Biochemist: The target is a bacterial ABM domain-containing protein, possibly just one domain of it, with this sequence: MVAGNIKVRPDKREEFIALSQTFIEPSRSEPGCISYSFYEDETEANTFLFFEVWRNRLALDEHFQTPYFHEFVEKSPDLLAKPAEITIYKIAETQTL

The starting design is a 91-residue minibinder: MKRKVRVKEVDFSLRRPSPFLIELLLGLIDELSKDGDEPGLIKVRRESEKGREPAPVLFQRKDVIQIRFFNNPEEARRAAEEIKRELEEEQ

Computed backbone of the complex, before any changes:
């Protein structure tokens, strides 16, 4: 499971959203993608979360090699208010309540 | 008891995010996790003259790995020292 935590410059909000939306469906269409979601925090404007679940490490590696991921990495730094944070969770167990 | 935090520094000569930086980061995630969940930290030193190159810091806390990208190598160094202290002080 992967979480990308991002704070965007207020004057770049719409540009960031537009950029991010270009790769949601391509990411969801990757064979190794279990889920791929893009959220904004309703209580803290311009704070975003990418929430991603990949089948295995190979699937994540393949996602990171895509052209649209590279484009995001190249363009997003100019849009951010602070450094991006990527968190990788090693899932031991999953239960649906 | 405090645990010793494994600390490594890796030199990487890229001017901007690229396929090679991403491949390096993926390999460093493996390096952090190779000894189980032991606390660890890896700094990536970049030879950049443009000043906007990401300077990533990777660290492991139990079964979680985090990567923070800094635009300034000095900020990355300061952050790495603070993270190291935090990992050492956790019981």
């Amino acid at each position: 499971m992967v979480a990308g935590n991002i704070k965007v410059r207020p004057d770049k909000r719409e540009e960031f959203i537009a950029l991010s939306q270009t790769f949601i469906e391509p990411s969801r269409s990757e064979p190794g993608c279990i889920s791929y979601s893009f959220y904004e925090d309703e209580t803290e404007a311009n704070t975003f979360l990418f929430f991603e679940v990949w089948r295995n490490r190979l699937a994540l590696d393949e996602h990171f090699q895509t052209p649209y991921f590279h484009e995001f990495v190249e363009k997003s730094p100019d849009l951010l208010a602070k450094p991006a944070e990527i968190t990788i969770y090693k899932i031991a167990e999953t239960q649906t309540l | 008891m405090k645990r010793k935090v494994r600390v490594k520094e890796v030199d990487f000569s890229l001017r901007r995010p690229s396929p090679f930086l991403i491949e390096l980061l993926l390999g460093l995630i493996d390096e952090l996790s190779k000894d189980g969940d032991e606390p660890g930290l890896i700094k990536v030193r970049r030879e950049s003259e443009k000043g906007r190159e990401p300077a990533p810091v990777l660290f492991q806390r139990k079964d979680v790995i985090q990567i923070r990208f800094f635009n300034n190598p000095e900020e990355a160094r300061r952050a790495a020292e603070e993270i190291k202290r935090e990992l050492e002080e956790e019981q």

Where does it sit?

Structural biologist: Along an exposed target strand and the neighboring helices. The structures, like every gain or loss discussed here, are computed estimates, not measurements. The binder's fourth strand pairs through its backbone with target Ala84, Ile86 and Ile88. Its first helix rests Ile22 and Leu26 against target Phe64, while binder Asp30 forms a salt bridge with target Arg57.

Biochemist: How does the candidate Glu23Gln/Leu26Phe/Asp37Leu compare with the start?

Structural biologist: It is predicted to bind far worse, with no reliable placement. Originally, binder Leu26 touches target Asp61 and Phe64, Glu23 grazes target Gln65, and loop residue Asp37 has no steady contact. A phenyl ring might crowd the helix interface, but the substitutions cannot be judged separately.

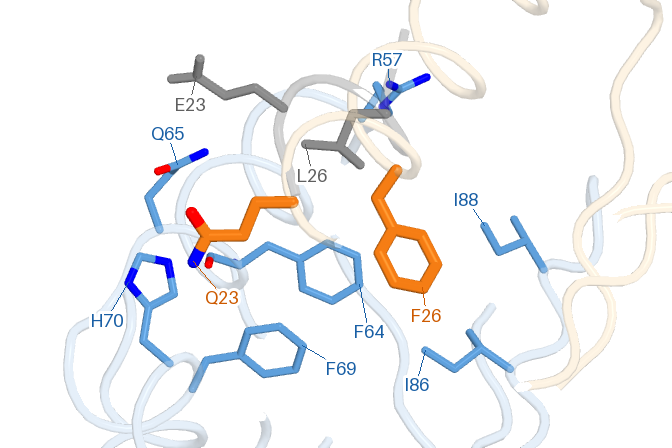
Leu26Phe and Glu23Gln overlaid on the earlier pose near target Arg57, Phe64 and Gln65, with old side chains gray, new ones orange and target residues blue. In every panel, a dashed line is a polar contact in that particular model; the discussion ignores those that don't recur across predictions.

Biochemist: What about Asp37Ser alone?

Structural biologist: It is far inferior by the score, and the pose becomes uncertain. Since binder Asp37 makes no lasting contact with the target, the contacts do not explain this.

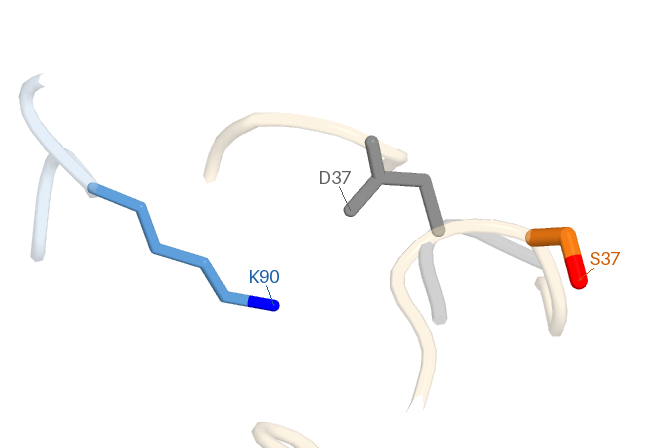
Asp37Ser overlaid on the earlier pose, with target Lys90.

Biochemist: And Leu26Asn/Ile65Lys?

Structural biologist: The pair is expected to hurt badly, and no convincing complex emerges. Binder Leu26 supplies helix packing, and strand residue Ile65 pairs its backbone with target Ile88. Making both polar plausibly costs hydrophobic packing, though either could be responsible.

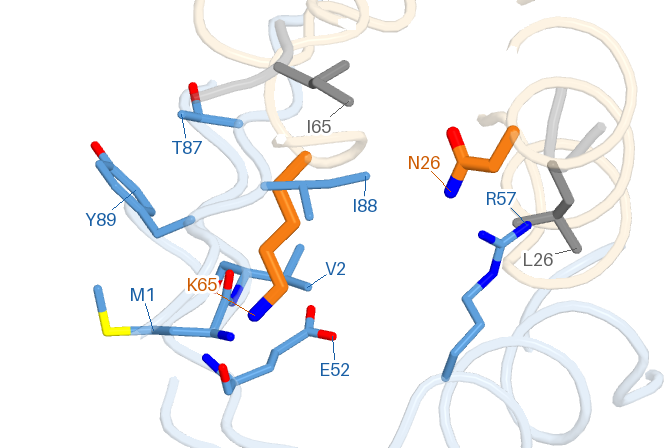
Leu26Asn/Ile65Lys overlaid on the earlier pose near target Arg57, Ile88 and Tyr89.

Biochemist: What does Gln66Lys do?

Structural biologist: The modelled interaction gets stronger. On the binder's pairing strand, Gln66 hydrogen-bonds to target Glu85 and Thr87. Lysine keeps the Thr87 bond, lies against both residues and forms a salt bridge with Glu85. That charge pairing probably explains the gain, and this becomes the running best.

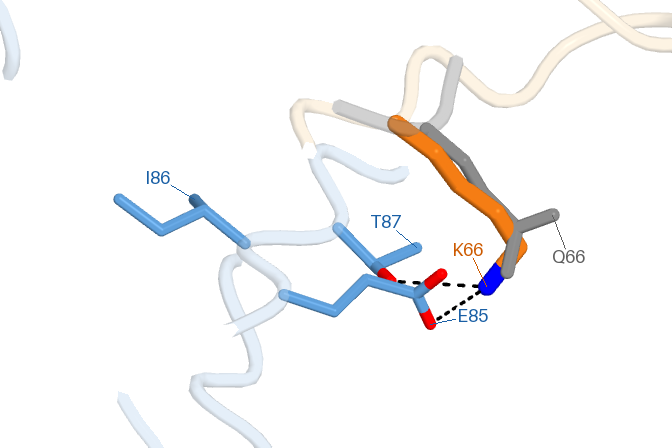
Gln66Lys beside target Glu85, Ile86 and Thr87.

Biochemist: With that carried forward, how does Asp63Gln/Val64Phe/Glu75Gln fare?

Structural biologist: It is computed to be highly unfavorable, leaving no trustworthy pose. In the running best, binder Asp63 makes a backbone hydrogen bond with target Lys90, Val64 leans on target Tyr89, and Glu75, in the second helix, skims target Pro83. A bulky ring could disturb the strand pairing, but nothing isolates it.

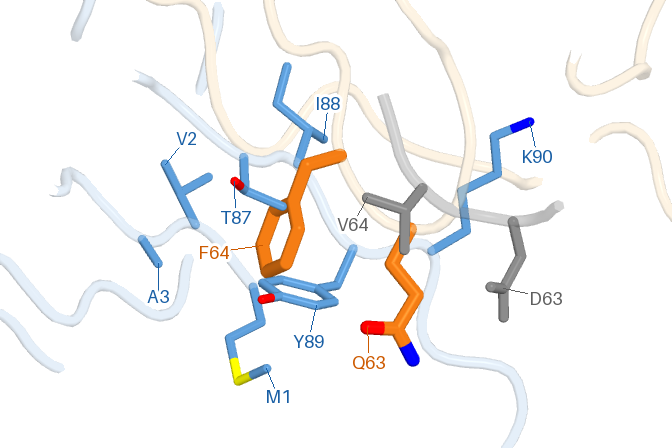
Val64Phe and Asp63Gln overlaid on the earlier pose near target Tyr89 and Lys90.

Biochemist: And Glu23Val/Glu49Lys?

Structural biologist: This candidate is predicted to bind better and becomes the running best. Binder Glu23 has no steady partner, whereas valine nestles against target Asp61 and Gln65. Binder Phe20 also gains contact with target Gln65, and Leu26 with target Ile88, although Ser18 lets go of target Glu74. Replacing a negative charge near target Asp61 with a compact nonpolar group seems the likeliest benefit. Binder loop position 49 has no steady contact either way, but may still contribute.

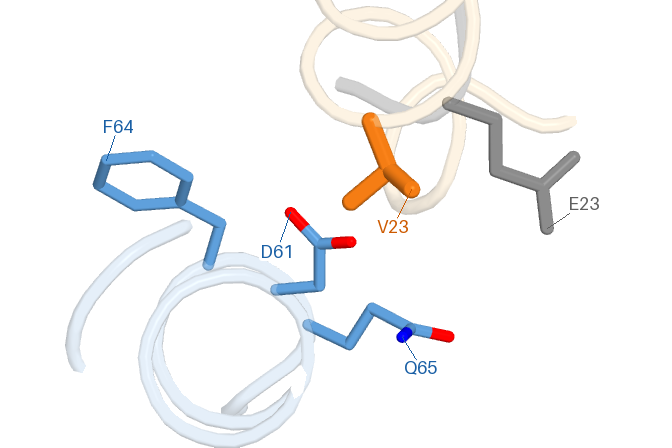
Glu23Val with target Asp61, Phe64 and Gln65.

Biochemist: What happens with Pro19Ala?

Structural biologist: The modelled interaction gets weaker. Binder Pro19, just before the first helix, rests on target His70. Alanine touches target Phe64, Phe69 and His70 and adds a backbone hydrogen bond to His70, but binder Val23 loses target Gln65. Proline's rigidity may position the helix in a way that extra local contacts cannot replace.

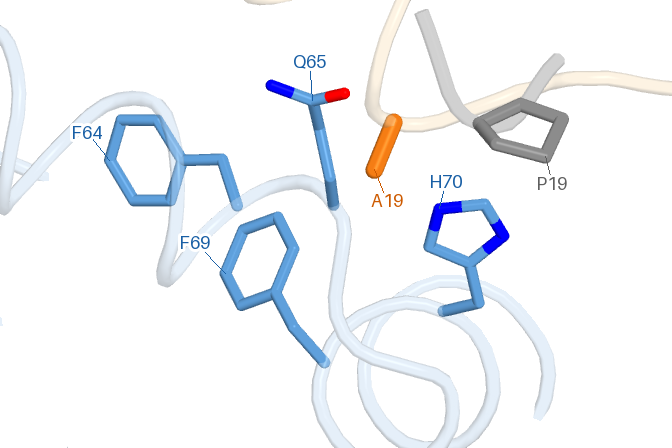
Pro19Ala with target Phe64, Gln65, Phe69 and His70.

Biochemist: How about Ser18Asn/Leu26Asp/Gly27Gln?

Structural biologist: By the score, it is far inferior. Binder Asp26 keeps the backbone bond to target Arg57, but gives up leucine's packing against target Arg57, Phe64 and Ile88 and sits close to the negative Asp61. Binder Phe20 and Val23 lose packing too, and neither Asn18 nor Gln27 finds a steady partner. Charge repulsion and lost hydrophobic contact are plausible causes, though position 26 is not changed alone.

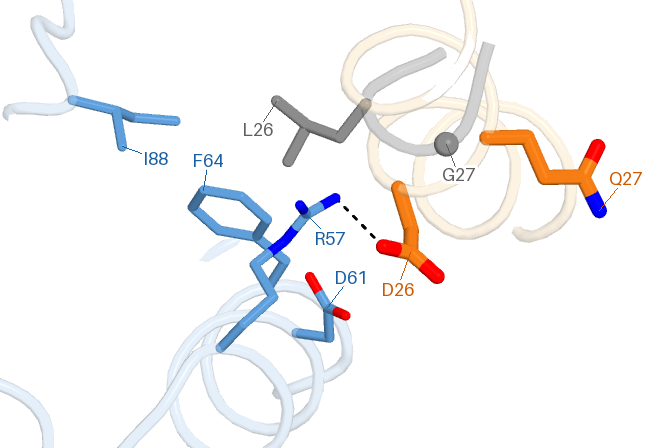
Leu26Asp and Gly27Gln with target Arg57, Asp61, Phe64 and Ile88.

Biochemist: What of Phe69Ile/Phe70Leu/Asn71Leu?

Structural biologist: Predicted binding is much worse, with no dependable placement. These binder residues end the pairing strand and begin the next loop. Beforehand, Phe69 contacts target Val73, Ala84 and Ile86, Phe70 covers target Pro83, and Asn71 meets target Pro77. Reshaping them together may unseat this end, but no single substitution can be blamed.

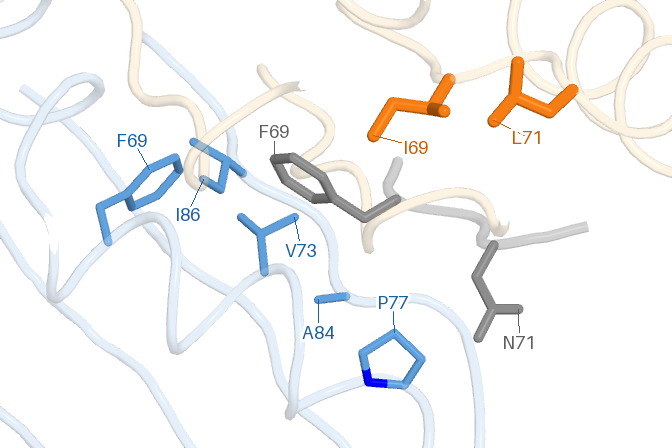
Phe69Ile and Asn71Leu overlaid on the earlier pose near target Val73, Pro77, Ala84 and Ile86.

Biochemist: And Glu38Gly/Gly40Ser/Phe69Ile?

Structural biologist: It is superior by the score, so all three substitutions join the running best. Binder Ile69 keeps the contact with target Val73 and the backbone bond to Ala84, while shedding the ring's packing on Ala84 and Ile86. Binder Ile22 now reaches target Phe69, and Val23 reaches target Phe64, although binder Arg52 approaches the like-charged target Arg9. The smaller side chain may let the helix settle closer. However, binder positions 38 and 40, without steady target contacts before or after, could act through the fold.

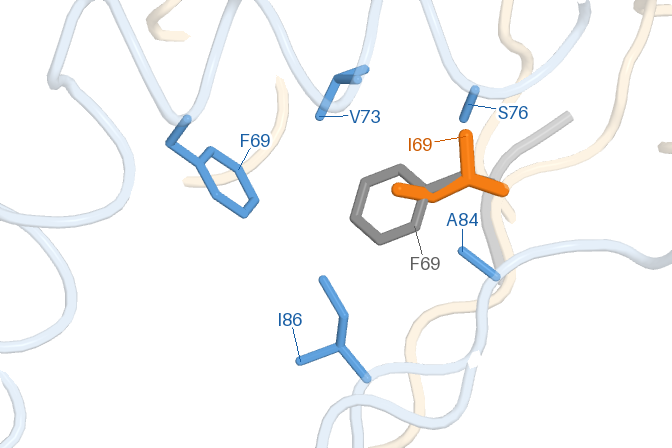
Binder Phe69Ile with target Phe69, Val73, Ala84 and Ile86.

Biochemist: What does Pro19Ala/Pro54Arg give?

Structural biologist: A much weaker modelled interaction. Binder loop residue Pro54 lies against target Val73, Glu74 and Pro77. Arginine loses Val73 but adds a salt bridge to target Asp78 and a hydrogen bond to the Glu74 backbone. Binder Ala19 spreads onto target Phe69 and Val73, while binder Val23 loses target Gln65. The new polar bonds may not repay the removal of two loop-stiffening prolines.

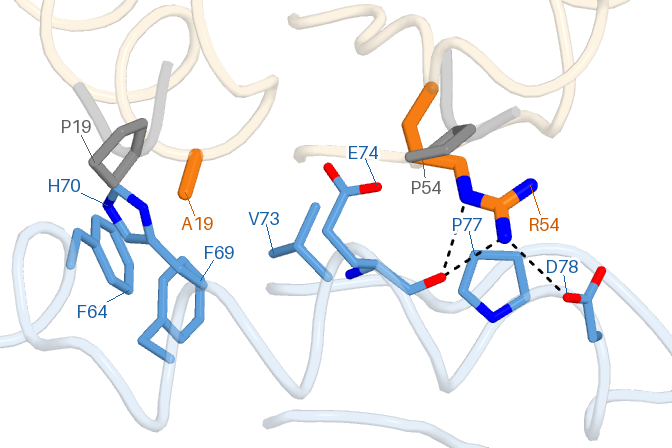
Pro19Ala/Pro54Arg with target His70, Val73, Glu74, Pro77 and Asp78.

Biochemist: How does Leu26Ile compare?

Structural biologist: It is expected to hurt. Isoleucine still touches target Arg57, Phe64 and Ile88, but the backbone bond to Arg57 disappears, as does binder Val23's contact with Phe64. A new salt bridge from binder Asp30 to target Lys90 apparently does not compensate. Branching next to the backbone may shift the helix, suggesting that shape matters here alongside hydrophobicity.

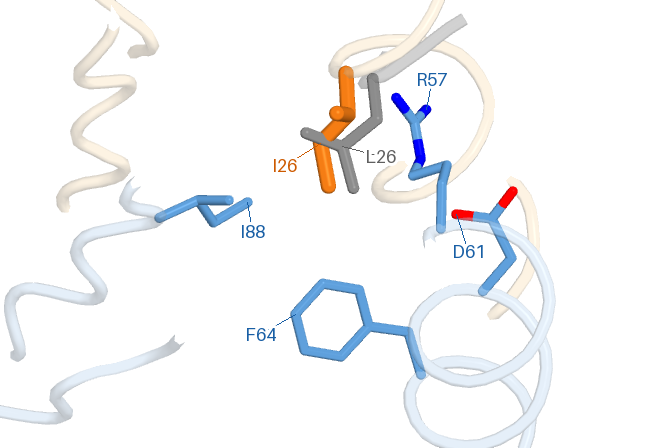
Leu26Ile with target Arg57, Asp61, Phe64 and Ile88.

Biochemist: And Pro19Ala/Ser48Asp/Arg68Leu?

Structural biologist: That combination is computed to be unfavorable. On the binder strand, Leu68 still touches target Glu85 but cannot form arginine's salt bridge, and binder Lys66 loses its packing there. Ala19 again broadens its contacts while binder Val23 leaves target Gln65, and loop position 48 stays unengaged. Both the lost charge pair and the lost proline could matter.

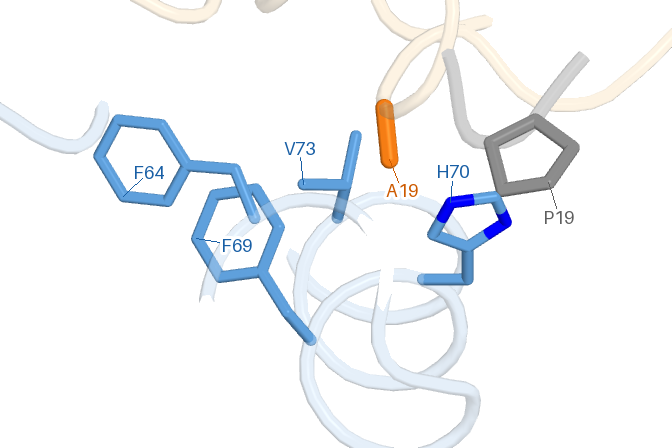
Pro19Ala near target Phe69, His70 and Val73, with the old binder overlaid on the new pose.

Biochemist: What about Pro19Ala alone in this running best?

Structural biologist: It is predicted to bind worse here too. Alanine contacts target Phe69 as well as His70, but binder Phe20 and Val23 both part from target Gln65. This supports the idea that proline helps position the helix.

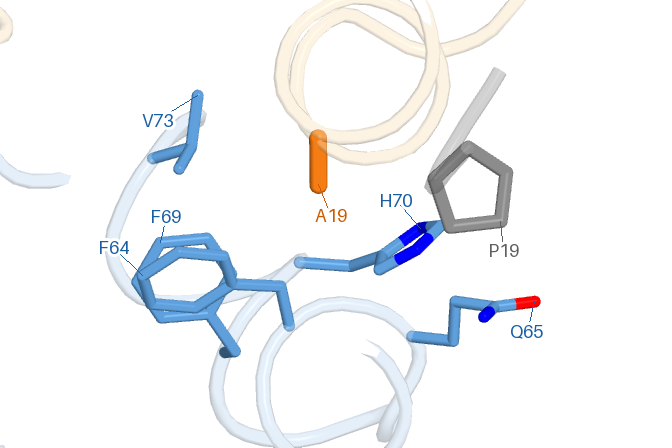
Pro19Ala with target Gln65, Phe69, His70 and Val73.

Biochemist: And Pro19Ala/Asp30Glu/Ser33Ala?

Structural biologist: This candidate is inferior by the score. In the binder helix, Glu30 preserves the salt bridge to target Arg57 and adds packing, but Leu26 loses its backbone bond to that arginine. Position 33 has no steady contact either way. Ala19 adds target Phe69 and Val73, while binder Phe20 loses target Gln65. Since Pro19Ala is unfavorable alone, the effect of its companions is unclear.

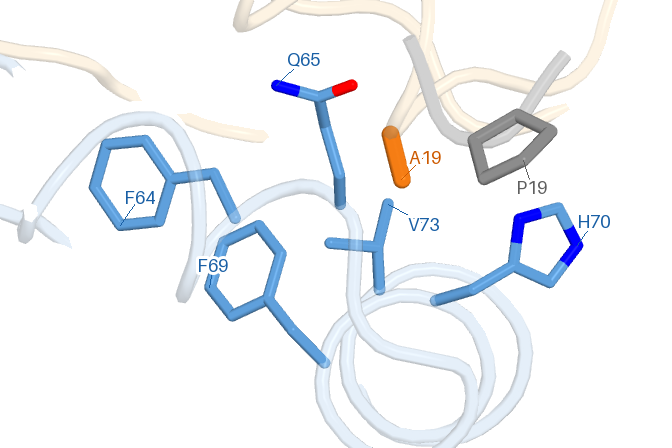
Pro19Ala amid target Phe64, Gln65, Phe69, His70 and Val73.

Biochemist: What does Ile65Arg do?

Structural biologist: It is expected to hurt severely, and the binder has no well-defined position. Binder Ile65 bonds to target Ile88 through its backbone, which arginine could in principle also do. I infer that the branched hydrophobic side chain supports the pairing strand in a way a long, charged one cannot, consistent with the earlier candidate containing Ile65Lys.

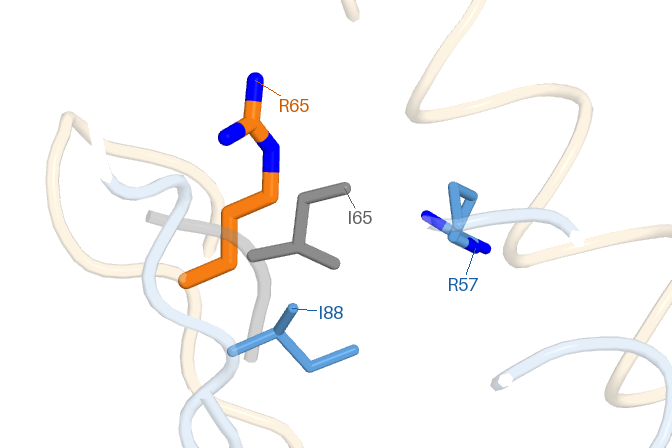
Ile65Arg with target Arg57 and Ile88.

Biochemist: And Ile65Val/Ile69Val?

Structural biologist: The modelled interaction gets far weaker. Both valines retain the backbone bonds, to target Ile88 and Ala84 respectively. Yet binder Pro54 loses target Glu74 and Pro77, and Lys66 no longer rests on target Glu85. Trimming both side chains may loosen the packing that aligns the strand and loop, though their shares are unknown.

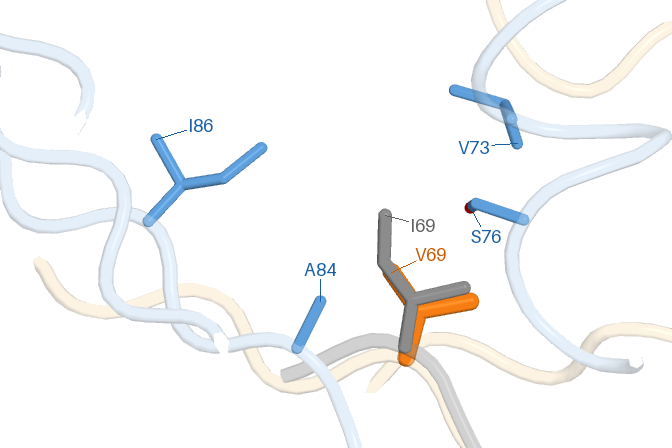
Ile69Val with target Val73, Ser76, Ala84 and Ile86.

Biochemist: Which design is best overall?

Structural biologist: The one carrying Glu23Val/Glu38Gly/Gly40Ser/Glu49Lys/Gln66Lys/Phe69Ile. It is predicted to bind far better than the start, with a confidently modelled interface.

Its sequence is: MKRKVRVKEVDFSLRRPSPFLIVLLLGLIDELSKDGDGPSLIKVRRESKKGREPAPVLFQRKDVIKIRIFNNPEEARRAAEEIKRELEEEQ

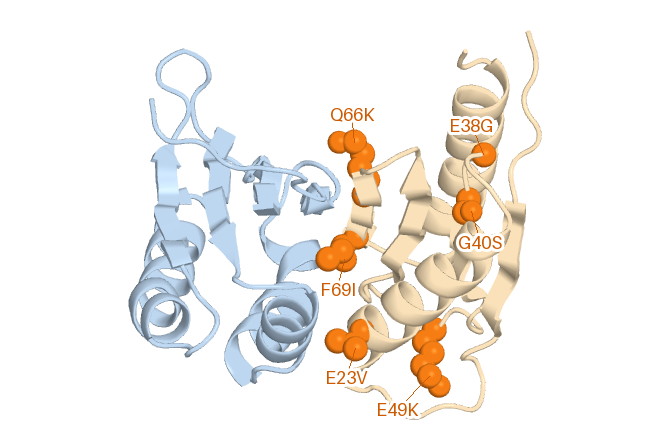
The final complex, with the target pale blue, the binder pale orange and side chains that differ from the start as orange spheres.

Biochemist: So what does this target want from a binder?

Structural biologist: The predictions favor backbone pairing along target Ala84 to Lys90, with isoleucines at binder positions 65 and 69 and positive side chains, Lys66 and Arg68, facing target Glu85. They also favor a hydrophobic helix face over target Phe64, made of binder Ile22, a compact Val23 and specifically leucine at 26, with Asp30 pairing with target Arg57. In the loops, the preferred design keeps Pro19 against target His70, Pro54 against target Pro77, and Asp37 despite its lack of contacts.

They argue against a long positive side chain at binder position 65 and alanine at 19. With less certainty, because the substitutions come in groups, they disfavor acids at 23 or 26 near target Asp61 and valines at 65 and 69. Extra local contacts are not expected to help when they come at the cost of packing elsewhere.